# Mutating a helical minibinder against a bacterial mRNA interferase

The site on this bacterial mRNA interferase posed a mixed chemical problem. A loop carrying aromatic side chains and polar groups lay beside a helix in which small and branched hydrophobic residues were interspersed with acidic ones. An 84-residue minibinder had to accommodate all of these on a single face. All structures and outcomes described here were computed predictions, and none came from an experiment.

Target sequence: MKSYIPKQGDFVVATFDPQTGHEQAGRRPALVISKQDFNQATGLAMICPVTNTNRHFSFHVTIPENDNLTGFIMVEQIKSLDIKARKVRHIGSADNEVLAEVLAILDACIY

Starting binder sequence: DEADRREAELVLALSSNVRRRVAEHLARAKTDPELRRRLARVTPGDVEEFGSAYRDVKAAVAAGDLPASTRAFKRVLRAGRKIL

A model of the two together, with the target as the first chain:
């Protein structure tokens, strides 16, 4: 059986390291932003973490309640993760409108 | 507070960047037949909604109303996506 290769728009669970300050390591949900062929070639996935805490921040995107995953996608927290080292596991797929909103925020930040 | 003001000003800066790109896109369509064809499904109403959303960001930021600025920002992004 082939191992899972994340694709853009997948929701995953991954292991996050503690960061400087007071953040904890743990299994956390995230949205995959990078394309599957990039992820396969590099062994990396660019992701936006999901939080259950509504901070009302302008760059957070609400996940619709009709999914099995709830929370808020933190677009400003985008980062790159090693797929194998972080034990990235598929847990669902984002609505096309959710993905489009996330990408529009990133686009506004980049261009 | 100060953090809210900074966030609102960032929202305005990003909205202004989207507005610049929309304006360039619309201007370029006057001389680029391929882009004009792609933009054929963009209506005058779509352009007006974008302009209205951008003006609402400016007004909300000037008023120090972060929730209003966030709502208008999301409208800028949605309307800009139709044009860009």
């Amino acid at each position: 059986m082939k191992s899972y290769i994340p694709k853009q728009g997948d929701f995953v669970v991954a292991t996050f390291d503690p960061q400087t300050g007071h953040e904890q390591a743990g299994r956390r949900p995230a949205l995959v932003i990078s394309k599957q062929d990039f992820n396969q070639a590099t062994g990396l996935a660019m992701i936006c973490p999901v939080t259950n805490t509504n901070r009302h921040f302008s760059f957070h995107v609400t996940i619709p309640e009709n999914d099995n995953l709830t929370g808020f996608i933190m677009v400003e927290q985008i980062k790159s993760l090693d797929i194998k080292a972080r034990k990235v596991r598929h847990i669902g797929s984002a609505d096309n409108e959710v993905l489009a909103e996330v990408l529009a925020i990133l686009d506004a930040c980049i261009y | 507070d100060e953090a809210d003001r900074r966030e609102a000003e960032l929202v305005l800066a990003l909205s202004s960047n989207v507005r610049r790109r929309v304006a360039e896109h619309l201007a370029r369509a006057k001389t680029d037949p391929e882009l004009r064809r792609r933009l054929a499904r963009v209506t005058p109403g779509d352009v007006e909604e974008f302009g209205s959303a951008y003006r609402d960001v400016k007004a909300a930021v000037a008023a120090g109303d972060l929730p209003a600025s966030t709502r208008a920002f999301k409208r800028v992004l949605r309307a800009g996506r139709k044009i860009l």

The starting binder met the target through its first and fourth helices. These faced the target's loop from H56 to F59, the strand at H60 and V61, the helix containing E97 to C109, and the terminal Y111. Each trial made one mutation in the incumbent, the best design up to that point, and was ranked against it for predicted binding.

## Trial 1: L to Y at position 10

The L to Y mutation at position 10 ranked worse and was discarded. In the binder's first helix, L10 had rested against the target's F59. The tyrosine variant could not be placed confidently on the target, so its contacts were unknown. A larger ring with a polar hydroxyl may have fitted poorly beside F59.

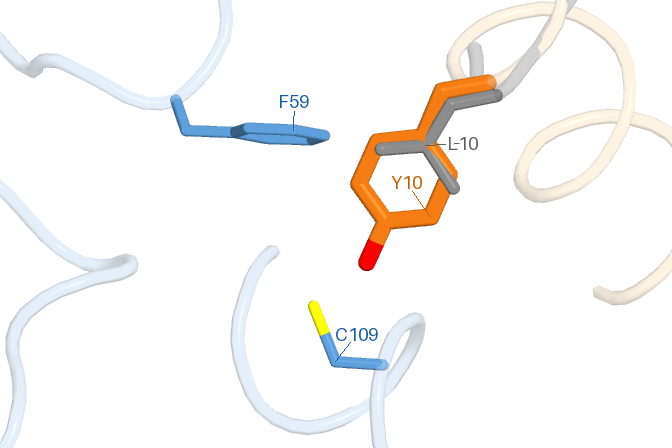
L to Y at position 10 is shown with target F59 and C109, with the old side chain gray, the new one orange and target residues blue. The close-ups each come from a single predicted structure, whose polar contacts are dashed; some don't hold up in repeat predictions, and the text doesn't count them.

## Trial 2: K to R at position 74

With K changed to R at position 74, the design ranked better and became the incumbent. In the fourth helix, K74 had formed a salt bridge with target E101 and a hydrogen bond to the backbone of target H60. R74 kept both and also reached the backbone of target S58, while binder R78 gained a salt bridge to E101. Arginine's broad guanidinium group can donate hydrogen bonds in several directions, which probably helped it link the target's loop and helix.

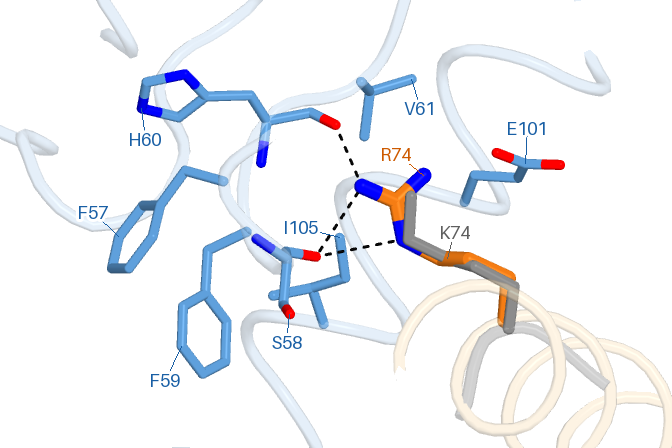
K to R at position 74 is shown with target residues including S58, H60 and E101.

## Trial 3: F to I at position 73

Replacing F with I at position 73 ranked far worse, and the incumbent stood. F73, in the fourth helix, had lain against target F59, whereas the isoleucine variant yielded no reliable binding arrangement. Hydrophobicity alone appeared insufficient here, perhaps because a shorter, branched side chain lacked the reach and flat surface of a ring.

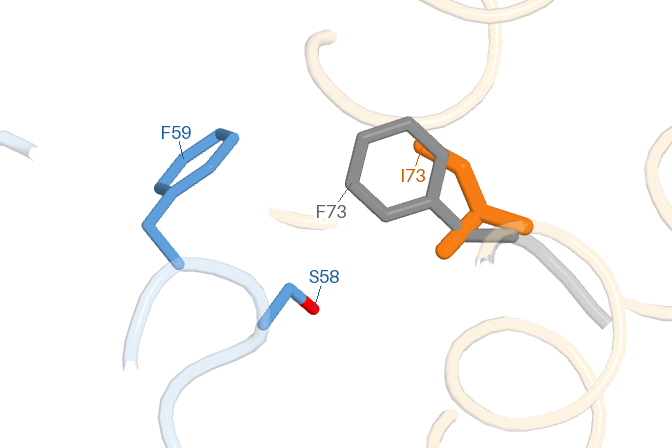
F to I at position 73 is shown with target S58 and F59.

## Trial 4: L to D at position 77

The L to D mutation at position 77 was dropped after ranking far worse. L77 had extended from the fourth helix to cover target A104 and I105. With aspartate, the binder's placement became uncertain. A likely cause was the cost of putting a negative charge against a nonpolar patch on an already acidic helix.

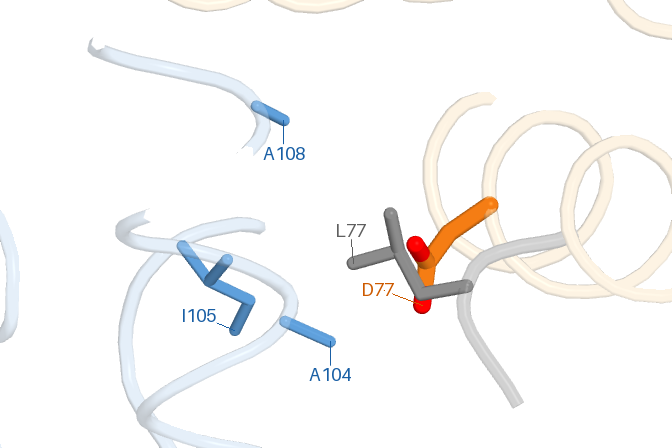
L to D at position 77 is shown with target A104, I105 and A108.

## Trial 5: L to I at position 66

Changing L to I at position 66 gave a design that ranked worse and was not kept. L66, in the fourth helix, had only grazed target S58, and I66 made no persistent contact with the target. So marginal a contact explained little, although isoleucine's branching near the backbone might have disturbed the binder's own structure.

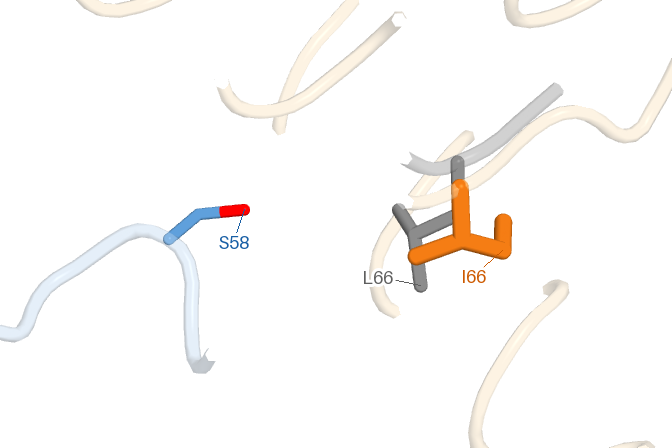
L to I at position 66 is shown with target S58.

## Trial 6: L to N at position 10

The design with L changed to N at position 10 ranked far worse, so leucine stayed. In place of the nonpolar contact between L10 and target F59, there was no dependable model of the complex. Together with the tyrosine result, this suggested a preference for a medium-sized, wholly nonpolar side chain, with a small polar amide the poorer substitute.

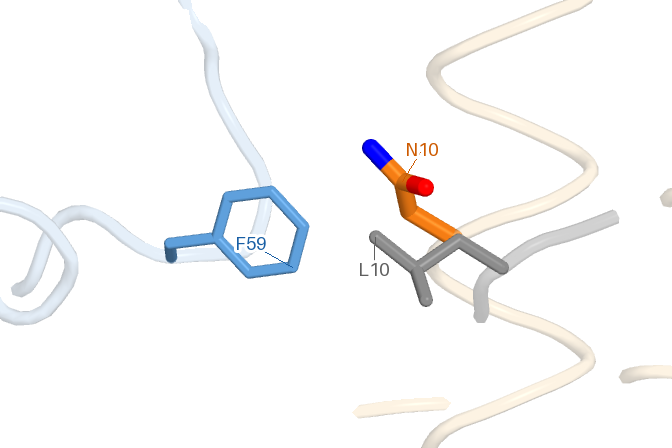
L to N at position 10 is shown with target F59.

## Trial 7: E to A at position 7

An E to A mutation at position 7 ranked far worse and was set aside. From the first helix, E7 had lain against target F57 and S58 and hydrogen-bonded to both the backbone and side chain of S58. The alanine variant had no well-defined position on the target. A methyl group can neither reach as far nor accept hydrogen bonds, so the mutation probably removed an anchor on the loop.

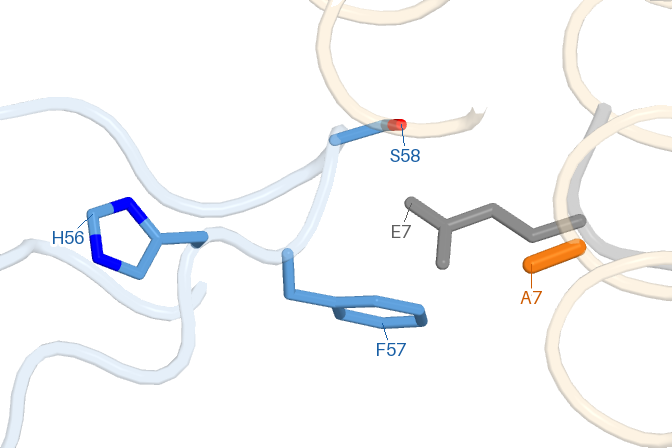
E to A at position 7 is shown with target H56, F57 and S58.

## Trial 8: G to S at position 80

Substituting S for G at position 80 ranked better, and this design took over as the incumbent. Neither residue, in the fourth helix, touched the target consistently. Elsewhere, binder R81 gained contact with target A104, and binder L14 lost contact with target A108. These shifts did not clearly explain the gain. Serine is less flexible than glycine and may have steadied the helix.

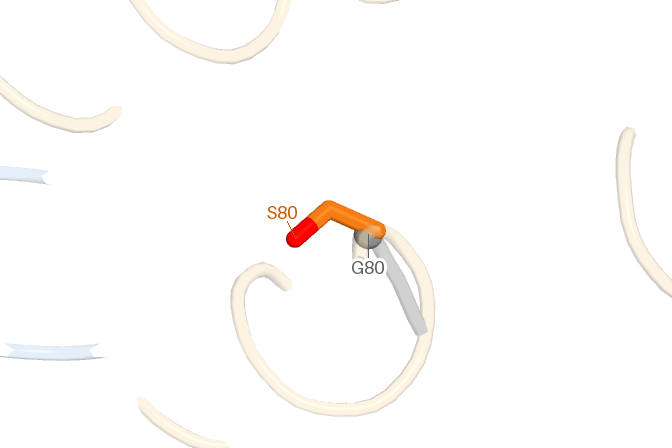
G to S at position 80 is shown, with no target residue near enough to be drawn.

## Trial 9: A to S at position 40

The A to S mutation at position 40 ranked about the same and was not carried forward. This position lay in the binder's second helix, where neither side chain made lasting contact with the target. The added hydroxyl apparently mattered little away from the interface.

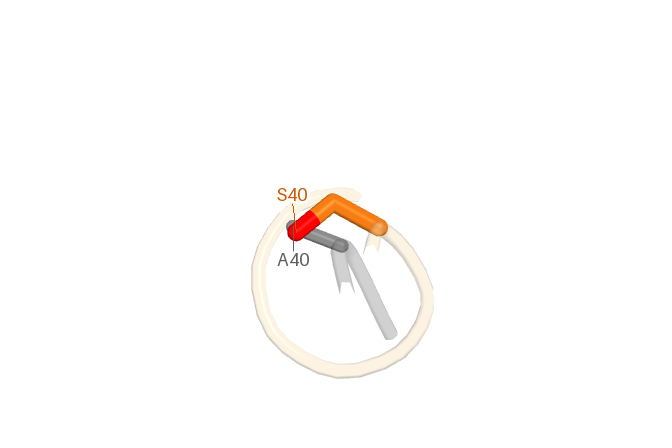
A to S at position 40 is shown, with no target residue within drawing range.

## Trial 10: R to E at position 78

When R was changed to E at position 78, the design ranked far worse and was discarded. R78, in the fourth helix, had formed a salt bridge with target E101. E78 lost that pairing and sat close to target E97. The reversal probably exchanged attraction for repulsion along the acidic stretch of the target's helix.

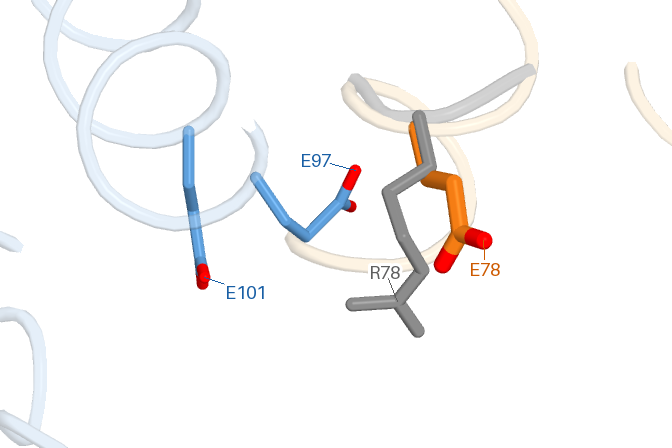
R to E at position 78 is shown with target E97 and E101.

## Trial 11: L to F at position 14

The incumbent was retained over the L to F mutation at position 14, which ranked far worse. L14, in the first helix, had contacted target F59. F14 touched both F59 and target C109, but the salt bridge between binder R81 and target E97 disappeared. The bulkier ring may have shifted the binder enough to disrupt the other end of the interface, outweighing the added local contact.

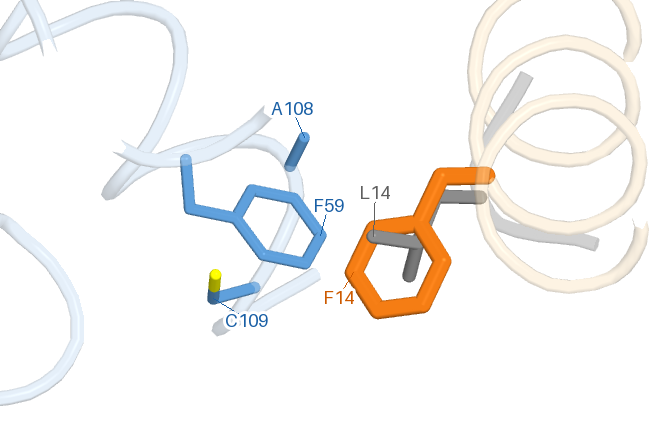
L to F at position 14 is shown with target F59, A108 and C109.

## Trial 12: R to Y at position 21

Exchanging R for Y at position 21 ranked far worse, and arginine remained. R21, in the first helix, had paired with target D107 in a salt bridge while lying against target Y111. The tyrosine variant was not modelled in any convincing orientation. A ring could in principle have met Y111, but it offered no positive charge for D107, which may account for the loss.

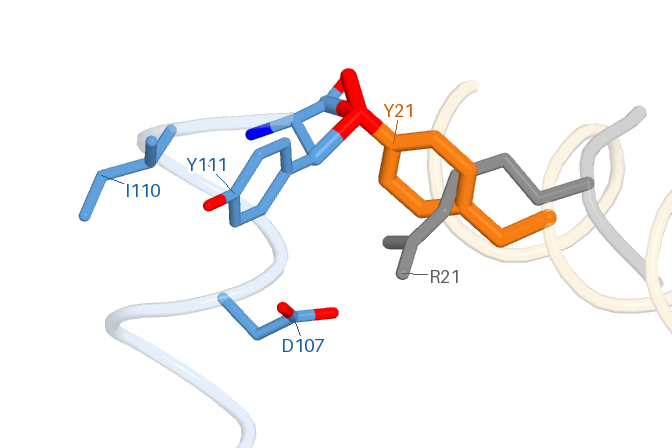
R to Y at position 21 is shown with target D107, I110 and Y111.

## Trial 13: R to K at position 74

Reverting R to K at position 74, now with S80 present, ranked worse and was not adopted. Lysine kept the links to target E101 and the H60 backbone, but lacked arginine's hydrogen bond to the target's S58 backbone and its contact with target I105. Binder R78 also lost its salt bridge to E101. The result mirrored trial 2 and suggested that arginine's shape and hydrogen bonding mattered beyond its charge.

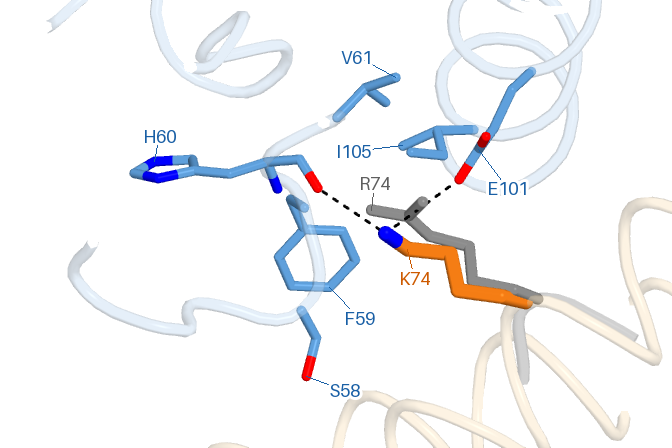
R to K at position 74 is shown with target residues including S58, H60, E101 and I105.

## Trial 14: V to N at position 11

A design carrying V to N at position 11 ranked far worse and went no further. V11, in the first helix, had only brushed target S58. N11 formed a hydrogen bond to that serine, but binder E7 no longer rested against it. The amide may have intruded on the arrangement around E7, or paid more for shedding water than its new bond returned.

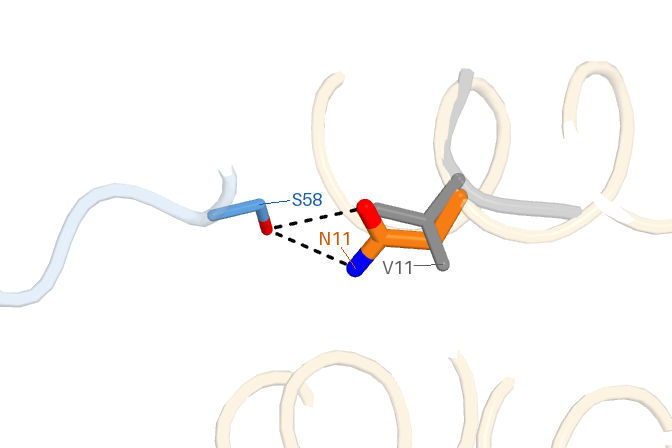
V to N at position 11 is shown with target S58.

## Trial 15: F to W at position 73

The F to W mutation at position 73 ranked better and supplied the new incumbent. Whereas F73 had contacted only target F59, W73 lay against target S58, F59, I105 and A108 and hydrogen-bonded to the S58 backbone. Binder V11 also came into contact with F59. The larger indole probably filled space between the target's loop and helix while offering its NH as a donor. This reading also fitted the poor ranking of the smaller isoleucine.

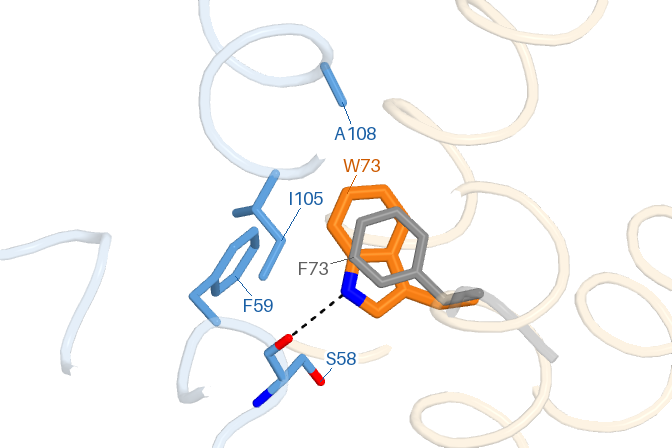
F to W at position 73 is shown with target S58, F59, I105 and A108.

## Trial 16: R to E at position 21

Mutating R to E at position 21 ranked far worse, leaving the incumbent unchanged. R21's salt bridge to target D107 and contact with target Y111 gave way to a glutamate close to D107, and binder V11 lost contact with target F59. Repulsion probably contributed. Since neutral tyrosine had also ranked far worse, the positive charge itself seemed important.

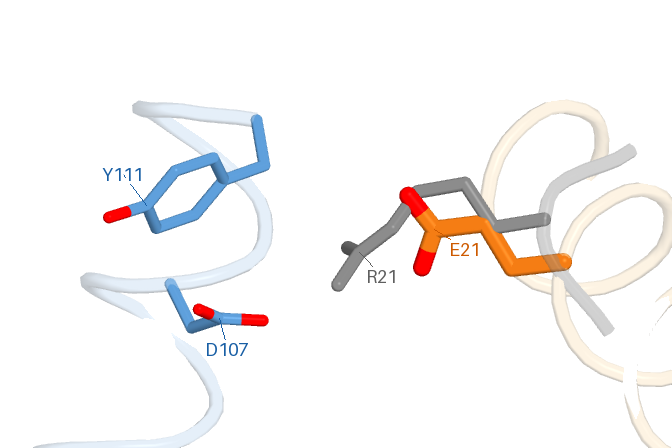
R to E at position 21 is shown with target D107 and Y111.

## The final design and what the site favored

The best design overall combined K to R at position 74, G to S at position 80 and F to W at position 73. It ranked far better than the starting binder, and its interface was predicted with confidence.

Final binder sequence: DEADRREAELVLALSSNVRRRVAEHLARAKTDPELRRRLARVTPGDVEEFGSAYRDVKAAVAAGDLPASTRAWRRVLRASRKIL

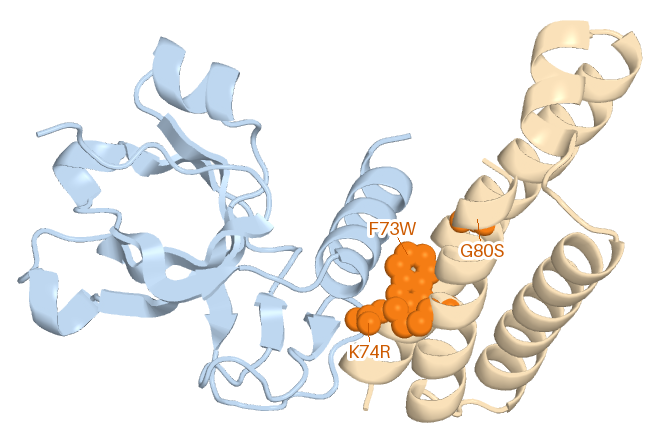
The whole final complex is shown with the target pale blue, the binder pale orange and the side chains that differ from the start as orange spheres.

The predictions favored a nonpolar center built around target F59 and the A104, I105 and A108 patch. In the binder, this meant leucines at positions 10, 14 and 77, valine at 11 and a large aromatic side chain at 73, where tryptophan ranked best. Larger rings at 10 or 14, and polar or charged replacements at 10, 11 or 77, were disfavored.

Around that center, the models favored hydrogen bonds to target S58 from binder E7, W73 and R74, with R74 also reaching the H60 backbone. Binder T70 bonded to target S58 and binder N17 to the target's Y111 backbone, though neither was varied. Away from direct contact, serine was preferred to glycine at binder position 80.

Finally, the predictions favored positive charge opposite the target's acids: binder R21 at D107, R74 and R78 at E101, and the untested R81 at E97. They argued against glutamate at binder positions 21 and 78, and against adding a local contact at the expense of those already in place.